# Tuning a minibinder against ribose 5-phosphate isomerase B

The starting design was a 90-residue minibinder that laid its second and third helices, plus the loop after them, against bacterial ribose 5-phosphate isomerase B. All structures and binding outcomes here were computed, not measured.

Target sequence: MKIAIASDHGGFELKELIKEYLQKDFKLDVIDFGTNSTEAVDYPDFAFLVADAVCTKKADKGIMIDSIGIASAMVANKFPGIRAAVCNDLYSANSSKAHNNANVLTMGAKLIGIGLAKEIVKVWLETEFEVRHQSRIDKITRIERCFKS

Starting binder sequence: MTEEQRERIEEVFLKLVTASTQEEARKYFNELLRAIKQVLQGGGLSEEAYAELHFRVLRLSGGGYVEKPPEELMEELREIIGEVEEKQNQ

Co-folded model of the target and the binder:
């Protein structure tokens, strides 16, 4: 499994710690699109790269970390086939996978510390999608197709 | 945009797509974004043209994770720049 990861400057430090966690504890292949310092950047550029990597199957899943997680999920959800979920707690992490088959996770570095972030990522990666919900996922796909320009 | 501005974007883009390490790719990616932004700041592009160029180039670059030959990517980059400038002048 290959993971695309990125952050803006506010999420940089948390992103580096989560990248290490994915590589060491899960032995996953990680593509890190940046940012690479605490120097100010624009979150849409990084959420764009993560979503594009997942959308084009260069990566299997994506993780984007900004201040709250919300804005990055908005960006990612503009991409066809992307189901981005804001998960700043364990319940949403589980539900986003089990019920919604999310393929991009967003988290807020201002809301959660490394301990909770690791638990969210663990739950999110380990939770299997329950195929009985597939018909609702198909409706998301149909909506996307209806409004595609 | 000026010939100098175009040459700068092309130079940095080539460095990005030929980068040998992930750290170099991230460095040149940031430089690419700055080079495109400087064209906007210098009055060479409208806000709309800037946004189009920015995301089309960002997508073409793949953040340095590309599967096409660099010469093909440079040709596509020049096409994008030309198309964006042509639309702006209409």
């Amino acid at each position: 499994m290959k993971i695309a990861i990125a952050s803006d400057h506010g999420g940089f430090e948390l992103k580096e710690l989560i990248k290490e966690y994915l590589q060491k504890d899960f032995k996953l292949d990680v593509i890190d699109f940046g940012t690479n310092s605490t120097e100010a950047v624009d979150y849409p550029d990084f959420a764009f790269l993560v979503a594009d990597a997942v959308c084009t199957k260069k990566a299997d899943k994506g993780i984007m970390i900004d201040s709250i997680g919300i804005a990055s999920a908005m960006v990612a959800n503009k991409f066809p086939g992307i189901r981005a979920a804001v998960c700043n707690d364990l319940y949403s992490a589980n539900s986003s996978k089990a019920h919604n088959n999310a393929n991009v996770l967003t988290m807020g570095a201002k809301l959660i510390g490394i301990g909770l972030a690791k638990e969210i990522v663990k739950v999110w990666l380990e939770t299997e999608f329950e195929v009985r919900h597939q018909s609702r996922i198909d409706k998301i796909t149909r909506i996307e197709r209806c409004f595609k320009s | 945009m000026t010939e100098e501005q175009r040459e700068r974007i092309e130079e940095v883009f080539l460095k990005l797509v030929t980068a040998s390490t992930q750290e170099e790719a991230r460095k040149y990616f940031n430089e690419l974004l700055r080079a495109i932004k400087q064209v906007l700041q210098g009055g060479g592009l409208s806000e709309e043209a800037y946004a189009e160029l920015h995301f089309r180039v960002l997508r073409l670059s793949g953040g340095g994770y590309v599967e096409k030959p660099p010469e093909e990517l440079m040709e596509e980059l020049r096409e994008i720049i030309g198309e964006v400038e042509e639309k702006q002048n209409q």

On binder helix 2, Arg26 rested against target Phe33 and Asn36, and Phe29 against target Phe46 and Leu49. On helix 3, His54 hydrogen-bonded to target Asp45, Phe55 met target Phe48, and Leu58 covered target Asp45, Phe48 and Leu49. Arg59 lay along target Phe48 and Asp52, forming a salt bridge with the latter. In the loop, Tyr65 leaned on target Ile31 and Phe33, and its backbone hydrogen-bonded to target Lys58.

Target residues are labeled as such throughout, and the rest belong to the binder. Each mutant was made from, and compared with, the working design, meaning the best one up to that point.

## The rim and the contacts with target Asp42 and Asp45

The first mutant modeled was p.Lys27Arg, and it appeared to leave binding about the same. On helix 2, Lys27 had no steady partner, and arginine only grazed target Asn36, while neighboring Arg26 lost its packing against target Phe33. Trading one positive side chain for another at the rim seemed to matter little, and lysine stayed.

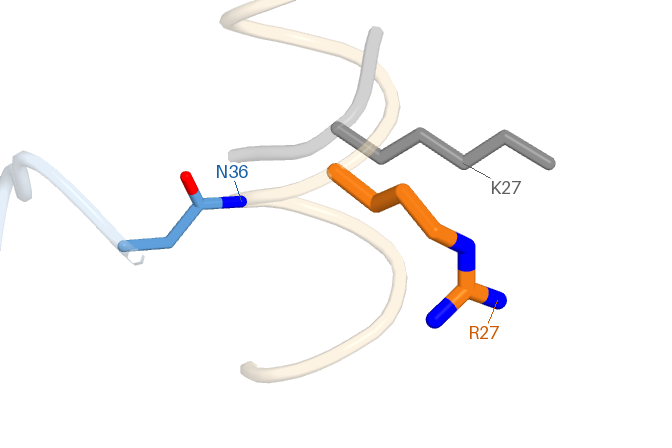
The p.Lys27Arg mutation beside target Asn36, with the old side chain in gray, the new one in orange and the target in blue. Here and below, any dashes link polar atoms that lie close in one sampled model; only those that persist from model to model count as bonds in the text.

With p.Gly62Gln in place, the target was predicted to be engaged about as well as by the working design. The loop glycine had brushed target Phe33, Leu49 and Lys58, and glutamine settled against that lysine. There was apparently room for a polar side chain in that direction, but no benefit, so glycine was retained.

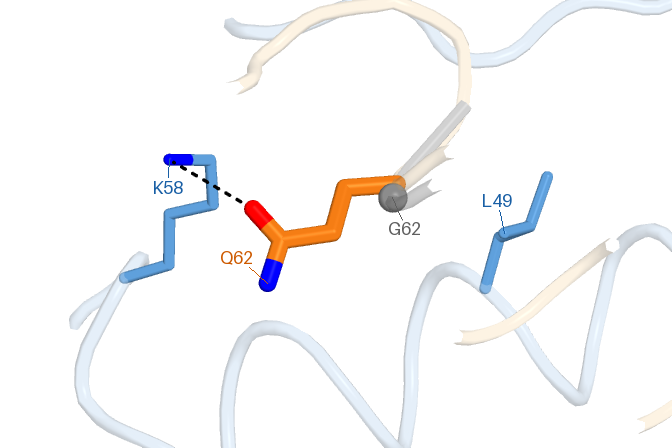
The p.Gly62Gln mutation with target Leu49 and Lys58.

Honestly, the p.His54Asn mutant looked like an improvement in the prediction, and it became the working design. Both side chains hydrogen-bonded from helix 3 to target Asp45, so the differences lay elsewhere. Asn30 gained a hydrogen bond to target Thr35, Leu33 gained packing against target Phe46, and Arg34 formed a salt bridge with target Glu39. Meanwhile, Arg59 stopped packing against target Asp52, and the Tyr65 backbone let go of target Lys58. Plausibly, the smaller asparagine kept the aspartate satisfied while letting helix 2 seat better.

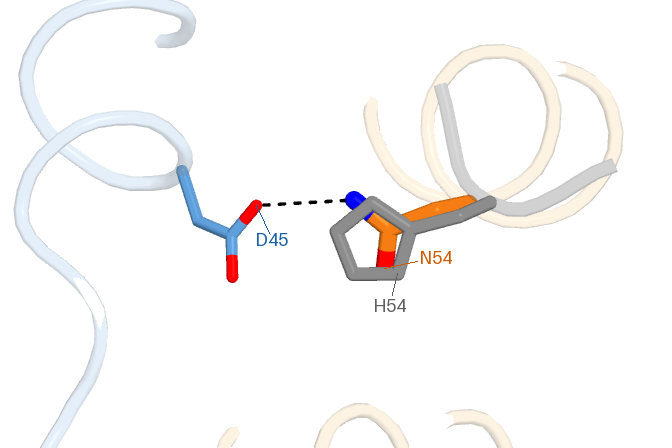
The p.His54Asn mutation with target Asp45.

Were p.Lys37Glu adopted, the target would be expected to be held more weakly, so it was dropped. Lys37 on helix 2 had formed a salt bridge with target Asp42, whereas glutamate found no lasting contact. The Asn30 bond to target Thr35 and the Leu58 contact with target Phe48 also went. Replacing an attractive charge pair with two acids was the likely cost.

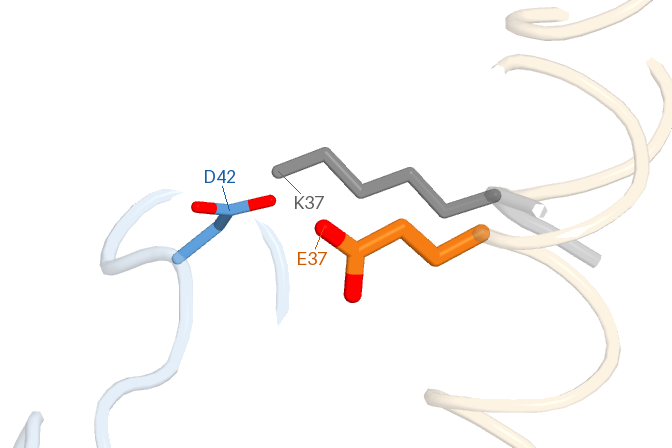
The p.Lys37Glu mutation with target Asp42.

## Helix 3 and the polar side of helix 2

The p.Leu58Tyr mutation left the design a far weaker predicted binder and was rejected. Leucine had sat on helix 3 against target Asp45 and Phe48. The tyrosine mutant could not be placed on the target with confidence, so its contacts offered no explanation, although a long, rigid ring may simply have been a poor fit there.

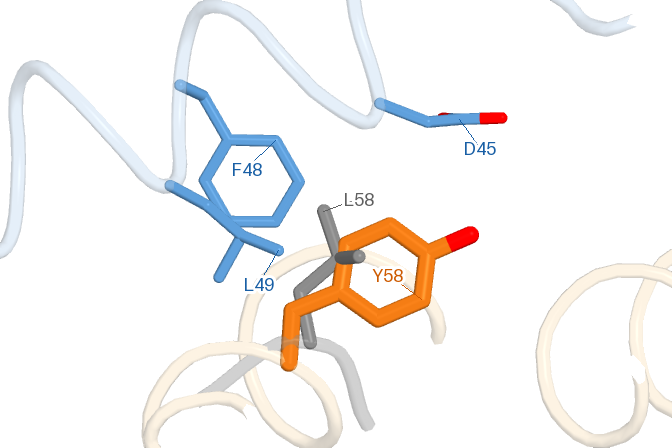
The p.Leu58Tyr mutation with target Asp45, Phe48 and Leu49.

Following p.Gln41Lys, computed binding was essentially unaltered, and the working design stood. Neither residue at this helix 2 position kept in touch with the target. The site was rich in acids, but an extra positive charge apparently did nothing without a partner in reach.

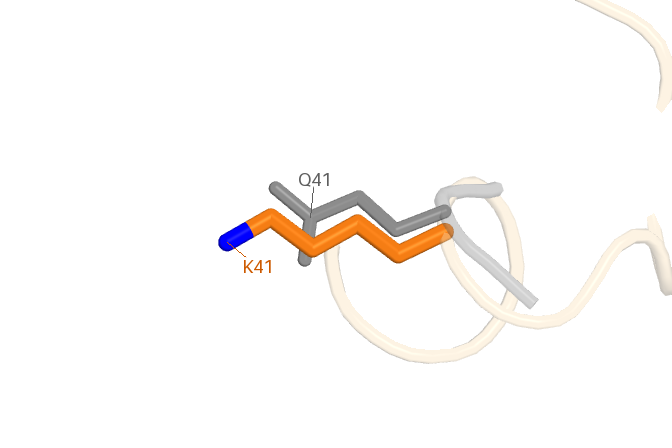
The p.Gln41Lys mutation, with no target residue near enough to draw.

Next to be modeled was p.Asn30His, which appeared to make little difference to binding and was not kept. From helix 2, Asn30 had hydrogen-bonded to Thr35 and Asn36 in a target loop. Histidine kept the first bond and packed against both residues and target Phe46, while Phe29 lost its contact with that ring. The gains and losses may have roughly canceled.

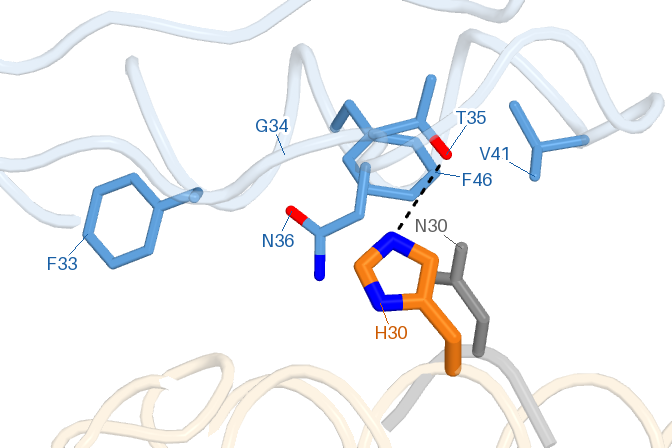
The p.Asn30His mutation among target Phe33, Gly34, Thr35, Asn36, Val41 and Phe46.

## Around target Phe33, Phe48 and Leu49

With p.Arg26Val in place, the target was predicted to be engaged better than before, and the mutation joined p.His54Asn in the working design. In the previous model, Arg26 on helix 2 had sat near target Lys19, another positive charge. Valine instead nestled against target Phe33, Gly34 and Asn36. Gln22 gained hydrogen bonds to the backbone of target Val30 and Asp32, and the Tyr65 backbone regained target Lys58. Lost were the Arg34 salt bridge to target Glu39 and a Tyr65 bond to the backbone of target Asp32. A compact, neutral side chain probably eased the repulsion and let this end of the helix approach the target strand.

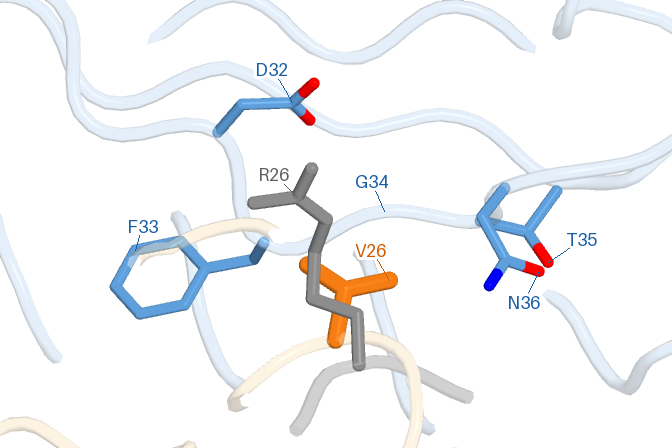
The p.Arg26Val mutation with target Asp32, Phe33, Gly34, Thr35 and Asn36.

Modeled on this new background, the p.Leu58Tyr mutant frankly looked like a big step backward, and leucine stayed. Tyrosine touched target Asp45 and Phe48 just as leucine had. Along helix 2, however, Gln22 lost the backbone of target Asp32, Asn30 lost target Thr35, and Lys37 lost target Asp42. That suggested that extra bulk on helix 3 had levered the neighboring helix out of position.

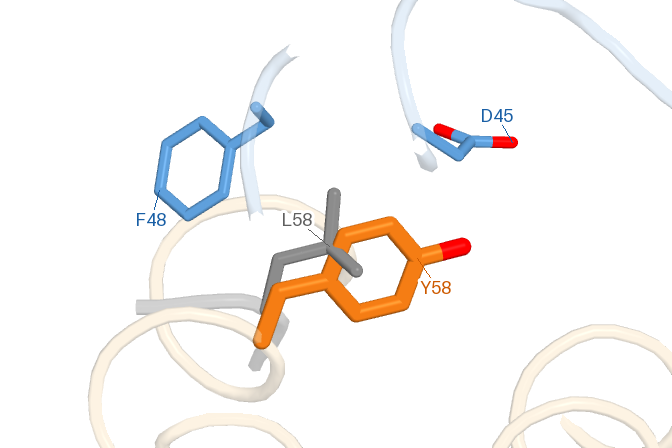
The p.Leu58Tyr mutation with target Asp45 and Phe48.

Had p.Gly63Met been adopted, the predicted hold on the target would have been much weaker. The loop glycine had lightly touched target Phe33 and Leu49, while methionine made no stable contact. Asn30 picked up packing against target Asn36 and Phe46, and Arg34 bonded to target Asn36, but Gln22 lost its bonds to the target strand and Val26 left target Gly34. Glycine allows backbone shapes and close approaches that other residues resist, and the loop may have depended on that. It was left in place.

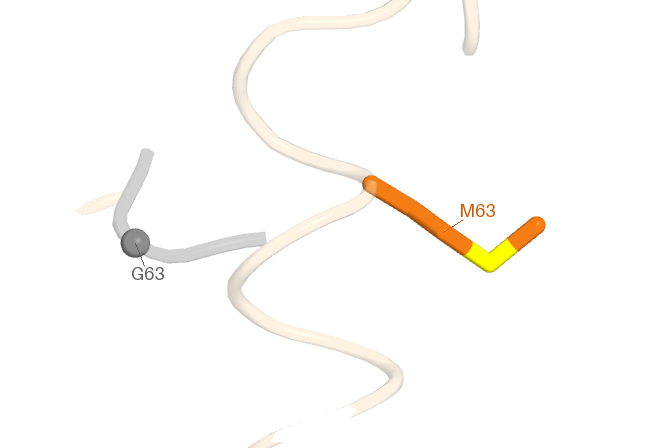
The p.Gly63Met mutation, with the old binder laid onto the new pose and no target residue close enough to draw.

Next door, p.Gly62Met left the design a much weaker binder in the calculation and was discarded. Where glycine had only skimmed the surface, methionine packed against target Phe33, Leu49, Asp52 and Ala53. Gln22 and Asn30 also gained packing, yet Gln22 lost its bond to the backbone of target Asp32, and Val26 came away from target Gly34 and Asn36. Since glutamine had been tolerated here on the starting design, size alone seemed an unlikely cause. Methionine may have wedged into the interface and disturbed the fit, whereas glutamine had lain against target Lys58.

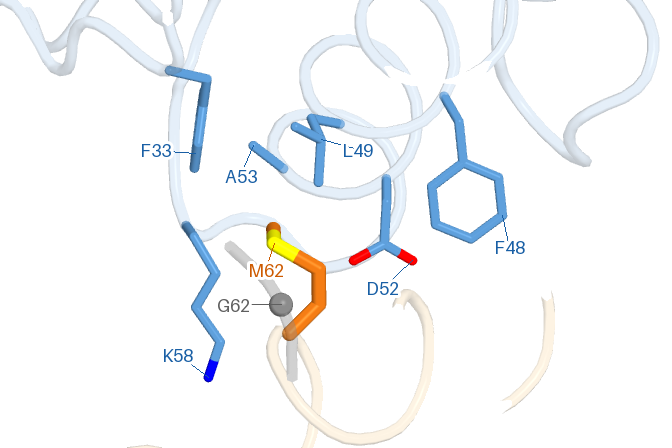
The p.Gly62Met mutation with target Phe33, Phe48, Leu49, Asp52, Ala53 and Lys58.

## The target's Thr35 loop and acidic patch

Following p.Asn30Glu, predicted binding was reduced, so asparagine remained. Glutamate still hydrogen-bonded to target Thr35, bonded to the backbone of target Asn36, and packed against target Thr35 and Phe46. Those contacts did not explain the drop. One possibility was that a negative charge was unwelcome on an already acidic target surface.

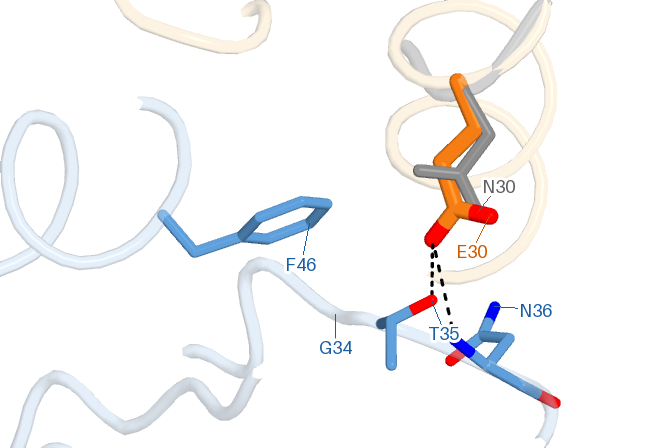
The p.Asn30Glu mutation with target Gly34, Thr35, Asn36 and Phe46.

When p.Asn54Tyr was modeled, it appeared to impair binding severely, and it was set aside. Tyrosine preserved the hydrogen bond to target Asp45, and Gln22, Val26 and Phe29 gained packing against target Asp32, Thr35 and Asp45, respectively. But Asn30 lost its bonds to target Thr35 and Asn36, and Gln22 lost the backbone of target Val30. Asparagine, histidine and tyrosine all reached the same aspartate, so size was the likelier distinction, with the smallest faring best.

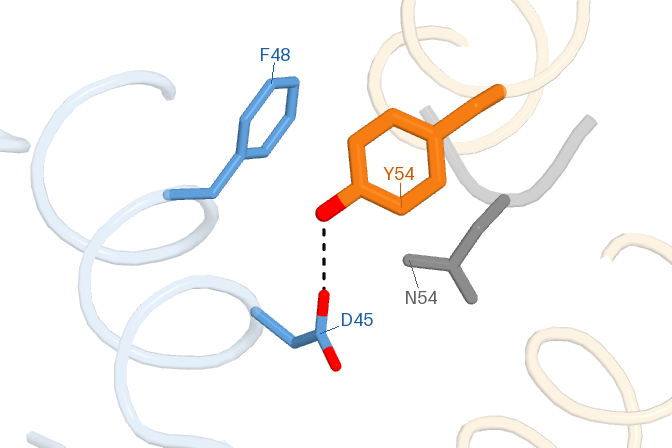
The p.Asn54Tyr mutation with target Asp45 and Phe48.

With p.Lys37Met in place, the modeled target was engaged less well than by the working design, which kept its lysine. Methionine offered similar length without the charge, and the salt bridge to target Asp42 dwindled to a glancing touch. Removing the charge and reversing it had now both hurt, which pointed to the positive charge itself as the useful feature.

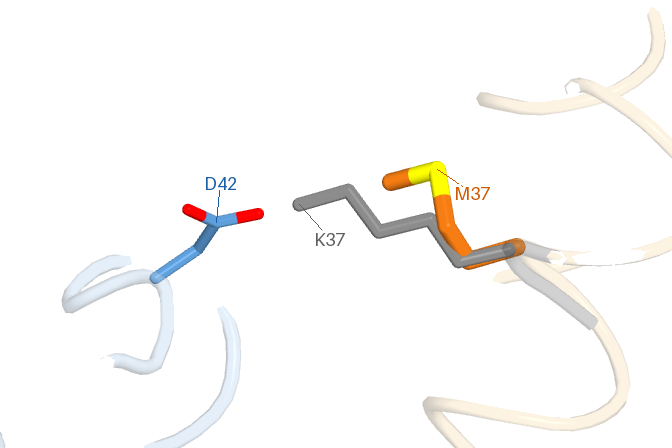
The p.Lys37Met mutation with target Asp42.

## The surface around target Phe46

The p.Leu33Lys mutant honestly looked like a major setback in the prediction and went no further. Leu33 on helix 2 had covered target Asp45 and Phe46. Lysine stayed against the aspartate and formed a salt bridge with it, but abandoned the ring. Gln22 and Phe29 gained contacts with target Asp32 and Asp45, respectively, while Gln22 lost the backbone of target Val30 and Asn30 lost its bonds to the target loop. The new charge pair apparently could not pay for putting a charged group in a largely nonpolar spot.

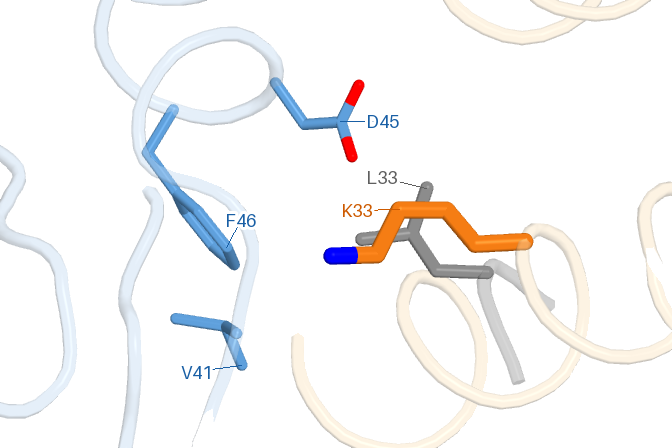
The p.Leu33Lys mutation with target Val41, Asp45 and Phe46.

On making p.Phe29Asn, the target was predicted to be held more tightly, and this mutation was carried into the working design. The helix 2 phenylalanine had pressed against target Phe46 and Leu49, whereas asparagine hardly reached those residues or target Phe33. The gains came on helix 3: Phe55 met target Pro44, Leu58 met target Leu49, and Arg59 formed a salt bridge with target Asp52. The ring may have acted as a spacer, making contacts of its own while keeping helix 3 from settling.

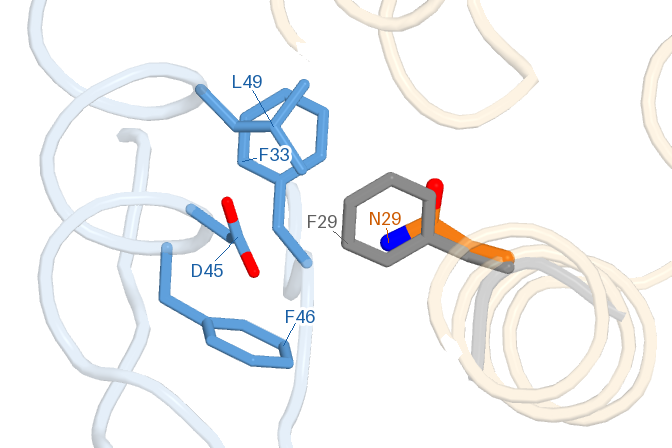
The p.Phe29Asn mutation with target Phe33, Asp45, Phe46 and Leu49.

Tried with Asn29 present, p.Leu58Tyr again left a far weaker predicted binder and was turned down. Leucine had by now spanned target Asp45, Phe48 and Leu49, and tyrosine missed the last of these. Phe55 also lost target Pro44, and Arg59 lost target Phe48. Such poor results on three backgrounds suggested a real preference for leucine's size and shape over tyrosine's.

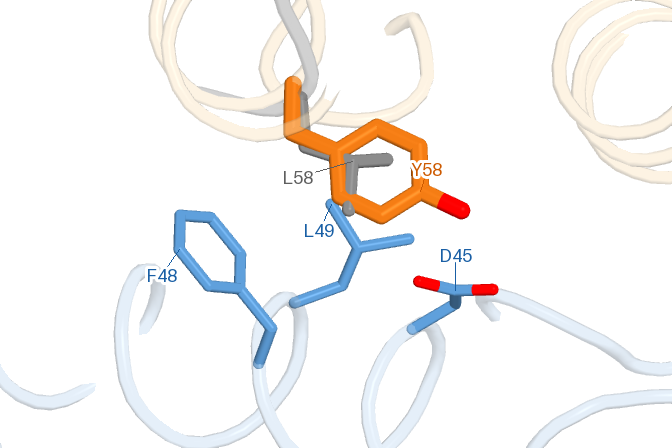
The p.Leu58Tyr mutation beside target Asp45, Phe48 and Leu49.

Following p.Asn30Val, modeled binding was about the same, and the working design did not change. Valine gave up the hydrogen bonds to target Thr35 and Asn36 and leaned on target Phe46, while Arg34 regained its salt bridge with target Glu39. The bonds therefore seemed replaceable, in keeping with a position that had accepted histidine but not negatively charged glutamate.

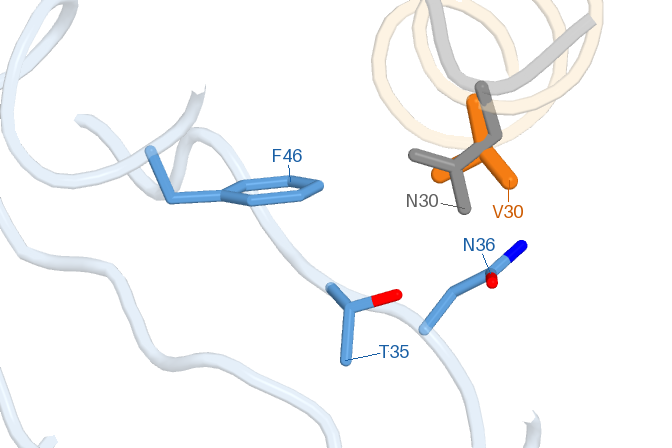
The p.Asn30Val mutation with target Thr35, Asn36 and Phe46.

The p.Leu33Lys mutation was then modeled alongside Asn29, where it appeared to impair binding, so leucine was kept. This time lysine packed against target Asp45 and Phe46 as leucine did, with no salt bridge. The contacts alone did not account for the loss, but the cost of partly burying a charge would fit both lysine mutants.

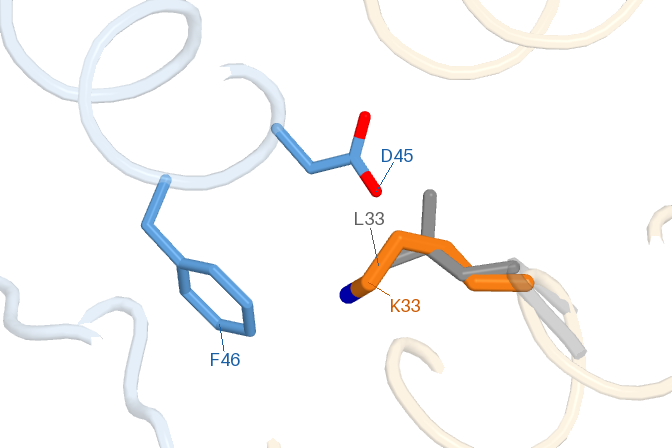
The p.Leu33Lys mutation with target Asp45 and Phe46.

## The interface as a whole

The best design overall carried p.Arg26Val, p.Phe29Asn and p.His54Asn. It was predicted to bind far better than the start, and its interface was modeled with confidence.

Final binder sequence: MTEEQRERIEEVFLKLVTASTQEEAVKYNNELLRAIKQVLQGGGLSEEAYAELNFRVLRLSGGGYVEKPPEELMEELREIIGEVEEKQNQ

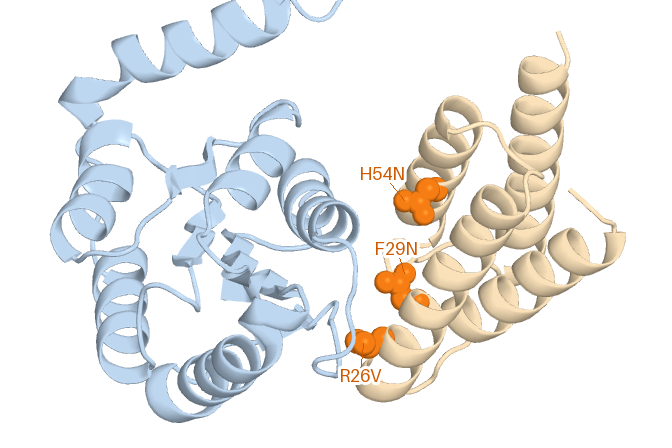
The whole final complex, with the target in pale blue, the binder in pale orange and the side chains that differ from the start as orange spheres.

The predictions favored a nonpolar center of moderate bulk, with Leu33 and Leu58 covering target Asp45, Phe46, Phe48 and Leu49 between them. Around it, a compact, uncharged Val26 suited the target loop from Phe33 to Asn36, a small hydrogen-bonding Asn54 suited target Asp45, and a positive Lys37 suited target Asp42. Position 29 did better with a small residue that hardly touched the target, and position 30 accepted several neutral side chains.

The remaining contacts came from Gln22 on the target strand, Phe55 on target Pro44 and Phe48, Arg59 on target Phe48 and Asp52, and Tyr65 on target Ile31 and Lys58. None of these was mutated, so their preferences remained untested.

The predictions disfavored tyrosine at 54 or 58, methionine in place of Gly62 or Gly63, lysine at 33, glutamate at 30 and loss of the positive charge at 37. In general, they favored side chains small enough to let both helices sit on the target together, since a contact gained by a larger residue often came with losses elsewhere.